Target (AmmeMemoRadiSam system protein B, from Thermococci): MVIASTDMMHYGYAYGYMPFRARGDDLLGRIREWDFRVIQKILEFDYKGMFDEIRKMDHTMCGPGGVATAIVFSRLSGAVEAEVLHYTTSFEVSRSTDAIVGYVSIVMRKA
Starting binder (a nanobody, numbered sequentially along the chain): QVQLVESGGGSVQAGGSLRLSCAASGNIDNIVTMGWFRQAPGKEREGVAALRRFSDKTYYADSVKGRFTVSLDNAKNTVYLQMNSLKPEDTALYYCAASSGVSLIFGLRSEDYYYWGQGTQVTVSA

The two are predicted to dock like this:
């Protein structure tokens, strides 16, 4: 069993990264959707596809090399199933839209 | 925590069409796979169609390929099953299902889905 945790998108004026604009009510939904395009590749153990999505989106995920290593190690250890344990954003605590960071934890395991 | 509500079932003549809907609500933040299963009387539940919520990957049972289409409206958190060219063999209780995970081996295995709707009946007359 392998658990990967990482920071996802760093959104906002403070980071110089605003690939979209949305009203406050919809902003967190858009950020989540943006992050899950990358997360979906991780869940599929598709580290090449993960890098392709990051490049295409200019995504600001931290440590994609470390996540790719976790994917490869888990596959070599016989993992075939992956699941999101938790996804949240810094907005849940800070309530600031000036700088929002997504966070994810993923488990990779045998059947 | 996660609620799935199916609608759109009913009776139709062979060759007809129906569109099923499944609205998801509650703590759906971690849901990444959604799909449709069915169970005819006296048979085991079988996978029909599924999709990955945040990609273009879809999965279909061989018996429905070319006739059924699964799709998603992420804004409404609603998955659809468009069923065309219906046959009497398609008669079953149709369930919406969802998961926070992905299996590399199986796309349509019921054990991999943790949340289930109540089902909607589809009846196809000869």
């Amino acid at each position: 069993m392998v658990i990967a945790s990482t920071d996802m998108m760093h959104y906002g004026y403070a980071y110089g990264y605003m690939p979209f604009r949305a009203r406050g009510d919809d902003l967190l939904g858009r950020i989540r959707e943006w992050d899950f395009r990358v997360i979906q590749k991780i869940l599929e153990f598709d580290y090449k596809g993960m890098f392709d999505e990051i490049r295409k989106m200019d995504h600001t995920m931290c440590g994609p090399g470390g996540v790719a290593t976790a994917i490869v190690f888990s596959r070599l250890s016989g993992a075939v199933e992956a699941e999101v344990l938790h996804y949240t954003t810094s907005f849940e605590v800070s309530r600031s839209t000036d700088a929002i960071v997504g966070y994810v934890s993923i488990v990779m395991r045998k059947a | 925590q996660v609620q799935l509500v199916e609608s759109g079932g009913g009776s139709v003549q062979a060759g007809g069409s129906l569109r099923l809907s499944c609205a998801a609500s509650g703590n759906i933040d971690n849901i990444v796979t959604m799909g449709w299963f069915r169970q005819a009387p006296g048979k085991e539940r079988e996978g029909v169609a599924a999709l990955r919520r945040f990609s273009d990957k879809t999965y279909y049972a061989d018996s429905v390929k070319g006739r059924f289409t699964v799709s998603l409206d992420n804004a409404k958190n609603t998955v659809y099953l468009q069923m065309n060219s219906l046959k009497p063999e398609d008669t079953a209780l149709y369930y919406c299902a969802a998961s926070s995970g992905v299996s590399l081996i199986f796309g349509l295995r019921s054990e991999d889905y943790y949340y289930w709707g109540q089902g909607t009946q589809v009846t196809v007359s000869a």
Every structure and every verdict below is a computed prediction of how the two proteins meet, not a laboratory measurement.

Problem: In the baseline, G101 in CDR3 only grazes the target's A82 and E83. What does G101L do to the binder's affinity for the target?

Solution: It is predicted to raise it, and this design becomes the baseline. L101 now rests against the target's E81. F54 gains a backbone hydrogen bond to Q40, while S100 loses its backbone pairing with V84. The larger nonpolar side chain probably helps by covering more surface than glycine can.

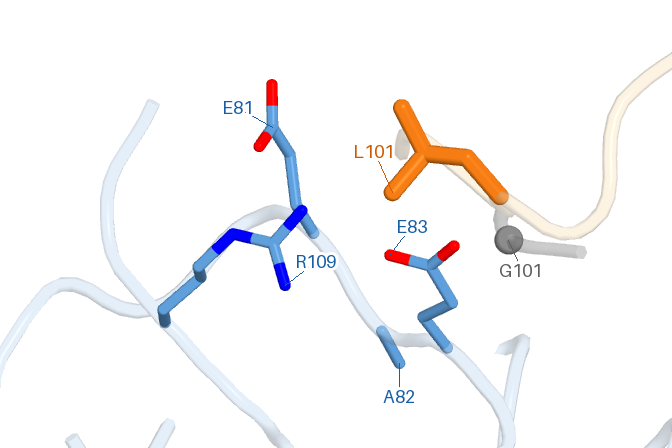
G101L, with the old side chain in gray, the new one in orange and the target's E81, A82, E83 and R109 in blue. The close-ups each come from a single predicted structure, whose polar contacts are dashed; the description keeps to bonds found in a majority of the models.

Problem: The next variant combines F54Q, L101V, V102W and Y114N. F54 (CDR2) lies against the target's E33, F36 and Q40; L101 touches E81, V102 covers L43 and E44, and Y114 hydrogen-bonds to E83. May I ask you to tell me whether this variant binds the target less or more avidly than the baseline?

Solution: Far less avidly, by prediction; the baseline stays. W102 adds contact with Q40, but Q54 keeps only Q40 and N114 merely brushes E83. V32 also loses F36 and L43. Swapping an aromatic ring for a polar chain at 54 may contribute, though the four changes cannot be separated.

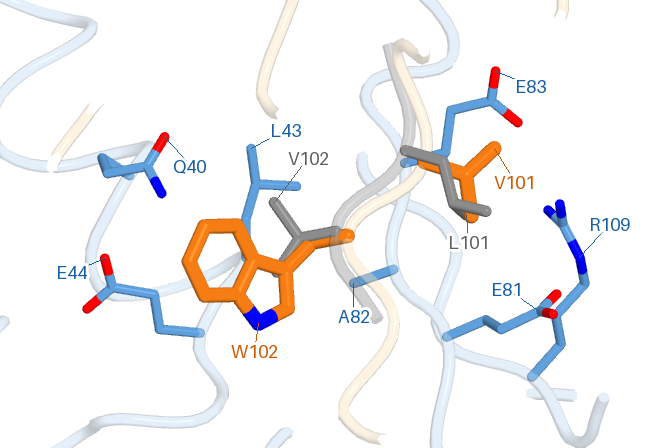
V102W and L101V, near the target's Q40, L43, E44, E81, A82, E83 and R109.

Problem: Now take D29L, S55T, K57V and S100D together. D29 (CDR1) sits against the target's R32, S55 and K57 (CDR2) both bond to E44, K57 through a salt bridge, and S100 hydrogen-bonds to E83. Does this set compromise binding relative to the baseline?

Solution: Yes, severely, according to the model, so the baseline is kept. The prediction no longer settles on a reliable placement, leaving no new contacts to read. One likely strain is D100, which would bring a negative charge toward the negative E83.

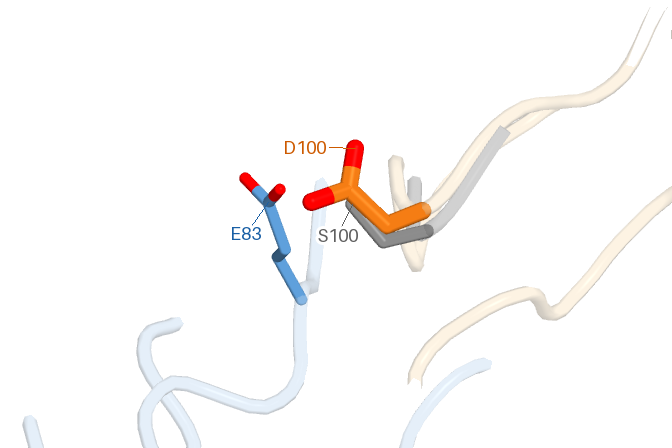
S100D, laid onto the earlier design's pose, near the target's E83.

Problem: R52L, S55R, L101F and L104F arrive together. R52 lies against the target's Q40, S55 bonds to E44, and L101 touches E81. L104 (CDR3) nestles against F45, R75 and V80, with backbone pairing to V80. What does this set do to the binder's affinity for the target?

Solution: It is expected to lower it greatly, and the baseline is unchanged. Again the binder has no dependable predicted position. Bulkier side chains at 55, 101 and 104 may crowd the interface, but no single change can be blamed.

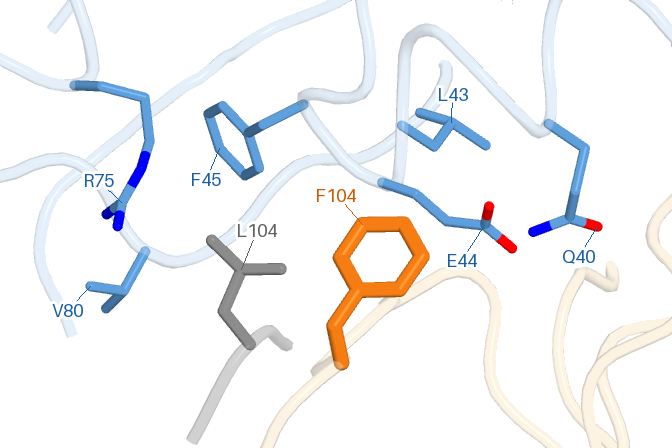
L104F, laid onto the earlier design's pose, near the target's Q40, L43, E44, F45, R75 and V80.

Problem: Here R52G stands alone, removing the side chain that lies against the target's Q40. May I ask you to tell me whether the R52G variant binds the target less or more avidly than the baseline?

Solution: Less avidly, the model predicts, so R52 stays in the baseline. G52 just skims Q40, and S55 picks up some contact there. The likely cost is the contact that arginine's long side chain provided.

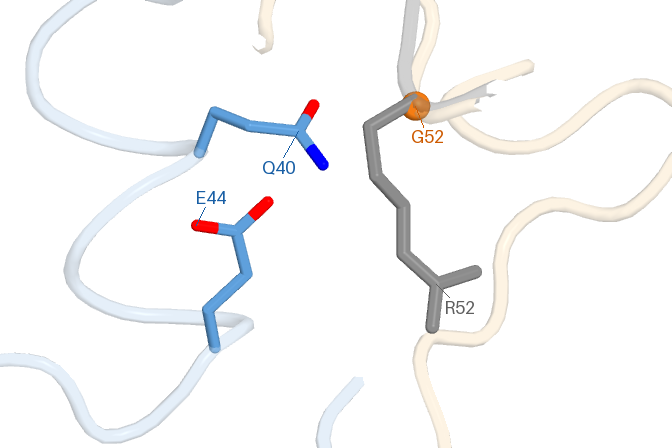
R52G, near the target's Q40 and E44.

Problem: R52G returns, joined by K57S, F106R and E111S. K57 forms a salt bridge with the target's E44; F106 and E111, both in CDR3, have no steady contact with the target. Does this combination compromise binding relative to the baseline?

Solution: No, it's a predicted improvement, and all four changes carry forward. S57 replaces the salt bridge with a hydrogen bond to E44, S55 now leans on Q40, and V32 gains a backbone hydrogen bond to Q40. R106 and S111 still touch nothing steadily. Since R52G alone is predicted to hurt, the gain presumably comes from its partners or the combination; the contacts don't say which.

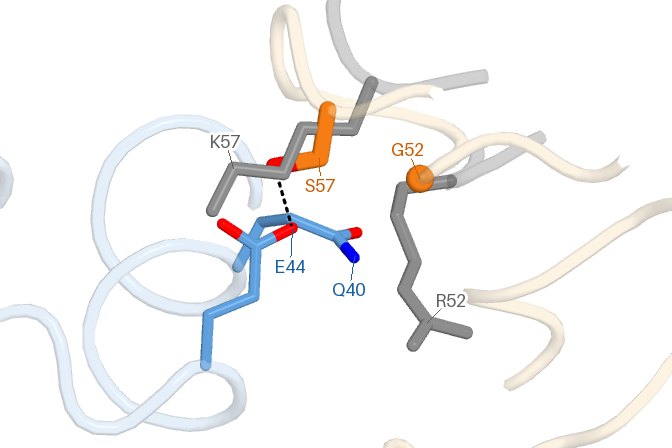
R52G and K57S, near the target's Q40 and E44.

Problem: D56 (CDR2) makes no steady contact with the target. What does D56G do to the binder's affinity for the target?

Solution: Nothing meaningful; predicted affinity holds steady, and the baseline keeps D56. G56 makes no steady contact either, though neighboring S55 now reaches K41. A side chain that isn't engaged probably has little to lose.

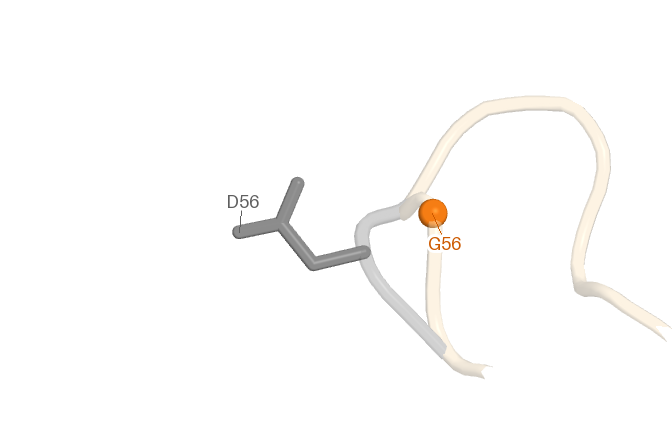
D56G, with no target residue close enough to be drawn.

Problem: S55D, L101V, V102L and L104V come as a group. S55 touches the target's Q40 and bonds to E44, L101 covers E81 and E83, V102 sits on L43 and E44, and L104 meets F45 and R75. May I ask you to tell me whether this variant binds the target less or more avidly than the baseline?

Solution: Much less avidly, by prediction; the baseline stands. The modelled binding position becomes unreliable. D55 would likely set a negative charge near the negative E44, but the three nonpolar swaps could matter too.

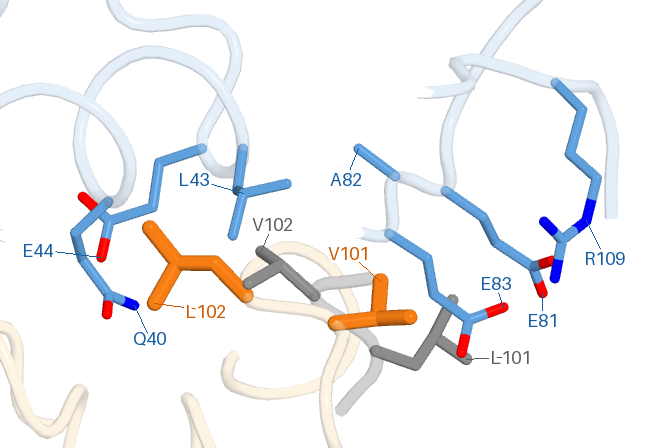
V102L and L101V, laid onto the earlier design's pose, near the target's Q40, L43, E44, E81, A82, E83 and R109.

Problem: This variant carries G52S, S55G, L101I and Y114F. G52 only skims the target's Q40 and E44, S55 touches Q40 and bonds to E44, L101 covers E81 and E83, and Y114 brushes E83 and R109. Does it compromise binding relative to the baseline?

Solution: Yes, it is predicted to compromise it badly, and nothing carries forward. S52 gains contact with Q40 and I101 keeps both glutamates, yet G55 loses the bond to E44 and F114 has no steady contact. Losing serine's polar group at 55 is a plausible factor, not an isolated one.

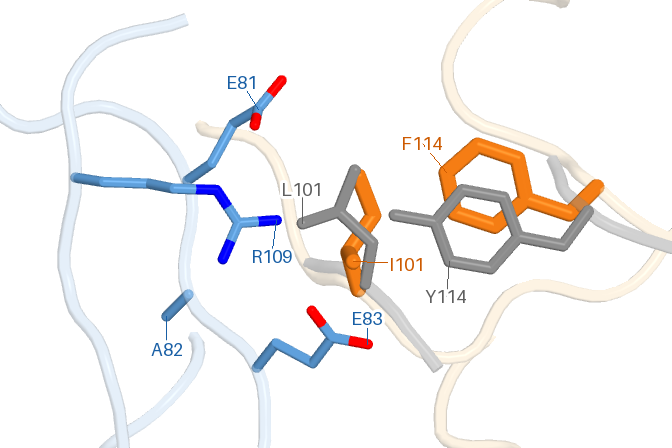
L101I and Y114F, near the target's E81, A82, E83 and R109.

Problem: V102 rests against the target's L43 and E44, and its backbone pairs with A82. What does V102H, made alone, do to the binder's affinity for the target?

Solution: It is predicted to lower it, so V102 remains in the baseline. H102 keeps every one of those contacts, so they don't explain the loss. The bulk of the ring may simply suit this spot less well.

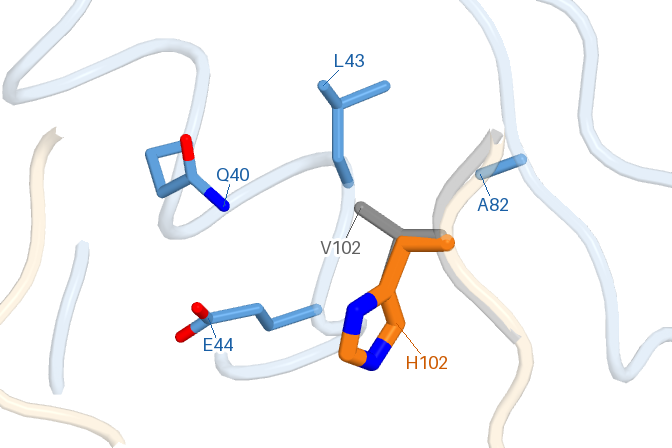
V102H, near the target's Q40, L43, E44 and A82.

Problem: N30Y, M34L, I105S and S110P are made together. N30 (CDR1) hydrogen-bonds to the target's R32 and I105 (CDR3) touches V80, while M34 and S110 have no steady contact. May I ask you to tell me whether this variant binds the target less or more avidly than the baseline?

Solution: More avidly, the model predicts, and all four changes enter the baseline. Y30 covers V84, H86 and Y87, and its side chain hydrogen-bonds to Y87's backbone. S105 loses V80, but S103 now meets E81 and Y114 bonds to E83. Tyrosine's broad aromatic ring is a likely contributor, though not an isolated one.

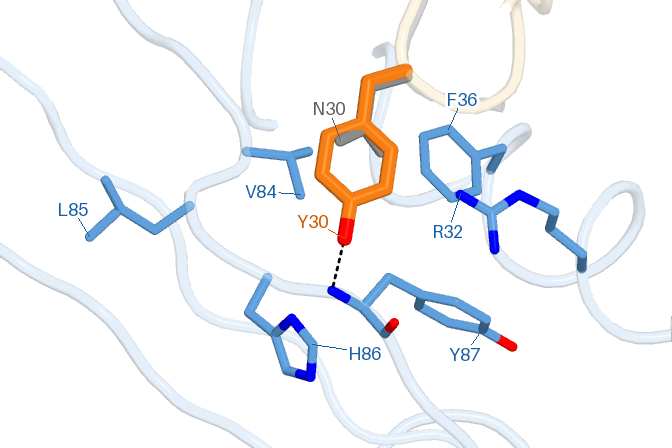
N30Y, near the target's R32, F36, V84, L85, H86 and Y87.

Problem: Consider Y30H, G52N, L101F and S103D. Y30 covers the target's V84, H86 and Y87, G52 skims Q40 and E44, L101 lies on E81 and E83, and S103 touches E81. Does this set compromise binding relative to the baseline?

Solution: Yes, very strongly by prediction, and the baseline is untouched. The model cannot place the binder with confidence. D103 would probably face repulsion from E81, as both are negative, but the other changes may share the cost.

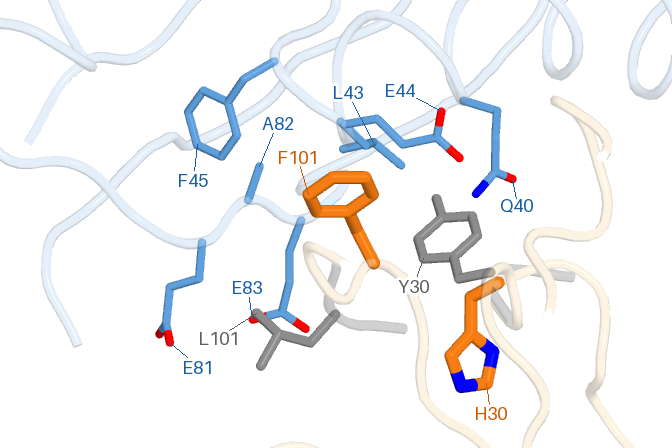
Y30H and L101F, laid onto the earlier design's pose, near the target's Q40, L43, E44, F45, E81, A82 and E83.

Problem: D29F, V32I, R53K and F54L change four positions in CDR1 and CDR2. D29 touches the target's R32; V32 covers F36 and L43 and has a backbone bond to Q40; R53 brushes Q40; F54 spans E33, F36, R37 and Q40. What does this set do to the binder's affinity for the target?

Solution: It is predicted to lower it sharply; the baseline stays. F29 gains Y87, and I32 keeps its nonpolar contacts but loses the Q40 bond. K53 sits near the like-charged R32, and L54 retains only F36. The smaller, non-aromatic side chain at 54 probably covers less of the target.

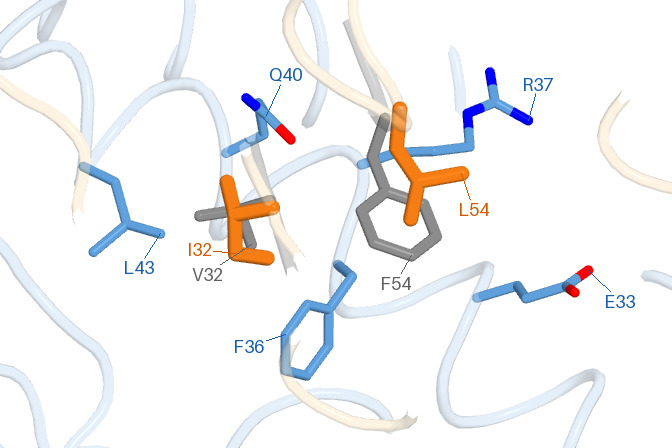
F54L and V32I, near the target's E33, F36, R37, Q40 and L43.

Problem: V32A, S55Y, L104V and Y114F form the next set. V32 covers the target's F36 and L43, S55 bonds to E44, L104 meets F45, R75 and V80, and Y114 bonds to E83. May I ask you to tell me whether this variant binds the target less or more avidly than the baseline?

Solution: Far less avidly, in the model's view, so nothing is adopted. No trustworthy arrangement emerges. Smaller nonpolar side chains at 32 and 104 may leave surface uncovered, but the set hides each change's share.

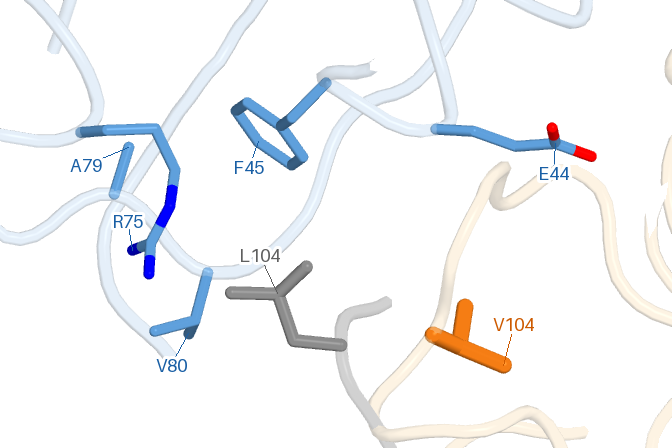
L104V, laid onto the earlier design's pose, near the target's E44, F45, R75, A79 and V80.

Problem: V102 still covers the target's L43 and E44. Does V102S, on its own, compromise binding relative to the baseline?

Solution: No, it is predicted to match it, and the baseline keeps valine. S102 loses E44 but stays against L43, hydrogen-bonds to L43's backbone and preserves the backbone pairing with A82. The new polar bond may offset the lost contact.

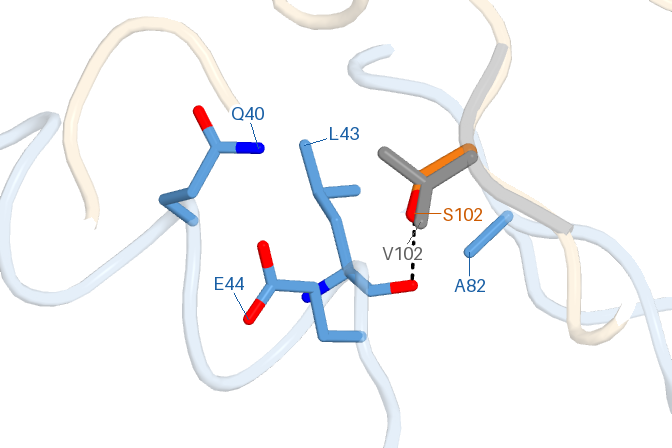
V102S, near the target's Q40, L43, E44 and A82.

Problem: Y114 hydrogen-bonds to the target's E83 and lies against it. What does Y114F, alone, do to the binder's affinity for the target?

Solution: Nothing meaningful; predicted affinity holds steady, and Y114 stays. F114 only brushes E83, having no hydroxyl to make the bond. That bond therefore seems to contribute little.

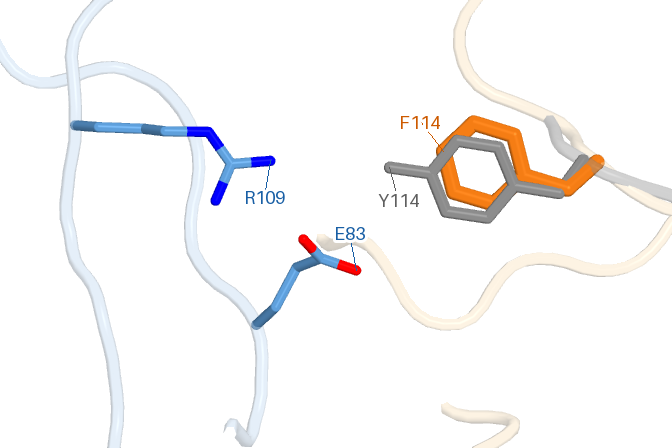
Y114F, near the target's E83 and R109.

Problem: D29N, G52E, S55T and S100G are combined. D29 lies against the target's R32, G52 skims Q40 and E44, S55 bonds to E44, and S100 bonds to E83. May I ask you to tell me whether this variant binds the target less or more avidly than the baseline?

Solution: Much less avidly, by prediction; the baseline holds. Its binding position is lost to the model. E52 would likely add negative charge near E44, while N29 gives up the charge that suits R32.

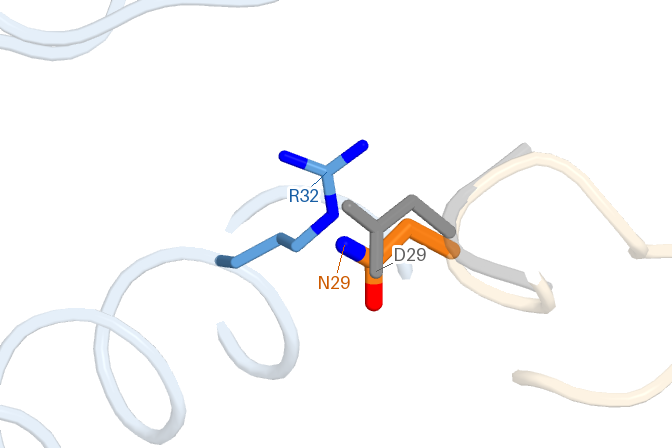
D29N, laid onto the earlier design's pose, near the target's R32.

Problem: Y30G, S100N, L101G and V102R are made at once. Y30 covers the target's V84, H86 and Y87, S100 bonds to E83, L101 lies on E81 and E83, and V102 on L43 and E44. Does this set compromise binding relative to the baseline?

Solution: Yes, heavily, the model predicts, and the baseline is retained. R102 does gain a salt bridge with E44, but G30 and G101 keep only glancing contacts, and N100 touches E83 without the hydrogen bond. The lost side-chain surface at 30 and 101 probably outweighs the added charge pair.

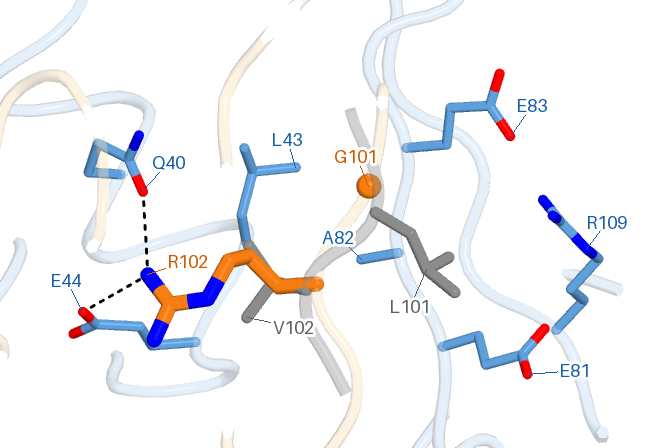
V102R and L101G, near the target's Q40, L43, E44, E81, A82, E83 and R109.

The best design overall is the baseline set by the N30Y, M34L, I105S and S110P variant, which also carries G101L, R52G, K57S, F106R and E111S. It is predicted to bind far better than the starting binder.

Final binder: QVQLVESGGGSVQAGGSLRLSCAASGNIDYIVTLGWFRQAPGKEREGVAALGRFSDSTYYADSVKGRFTVSLDNAKNTVYLQMNSLKPEDTALYYCAASSLVSLSRGLRPSDYYYWGQGTQVTVSA

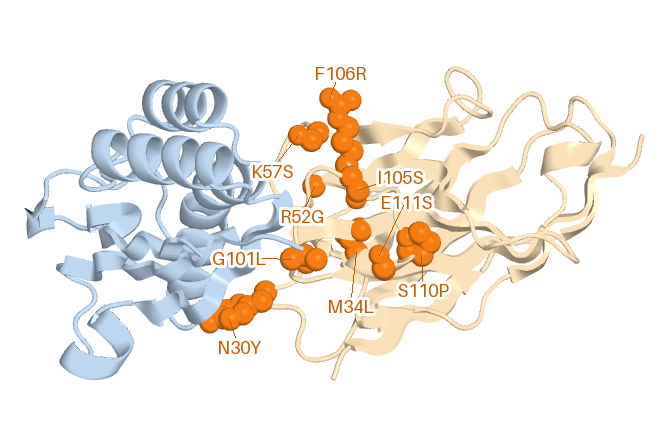
The whole final complex, target pale blue and binder pale orange, with the side chains that differ from the start as orange spheres.

What does this target want from a binder? The predictions favor nonpolar or aromatic side chains over its mixed surface: V32 and F54 around F36, L104 against F45 and V80, and Y30 over V84, H86 and Y87. At 101, leucine is favored over glycine, the one comparison there made in isolation. Position 102 accepts valine or serine, but histidine is predicted to be worse.

Small polar residues suit the places facing glutamates: S55 and S57 by E44, and S100 by E83. Every set that alters S55 fares far worse, though always with other changes alongside. Y114's hydroxyl looks dispensable.

Above all, the predictions advise against adding negative charge opposite E44, E81 and E83. Aspartate at 55, 100 or 103 and glutamate at 52 appear only in sets that fail badly, so the suspicion is reasonable but unproven. A new salt bridge is no guarantee either: R102 gains one with E44, yet its set is still predicted to bind far less well.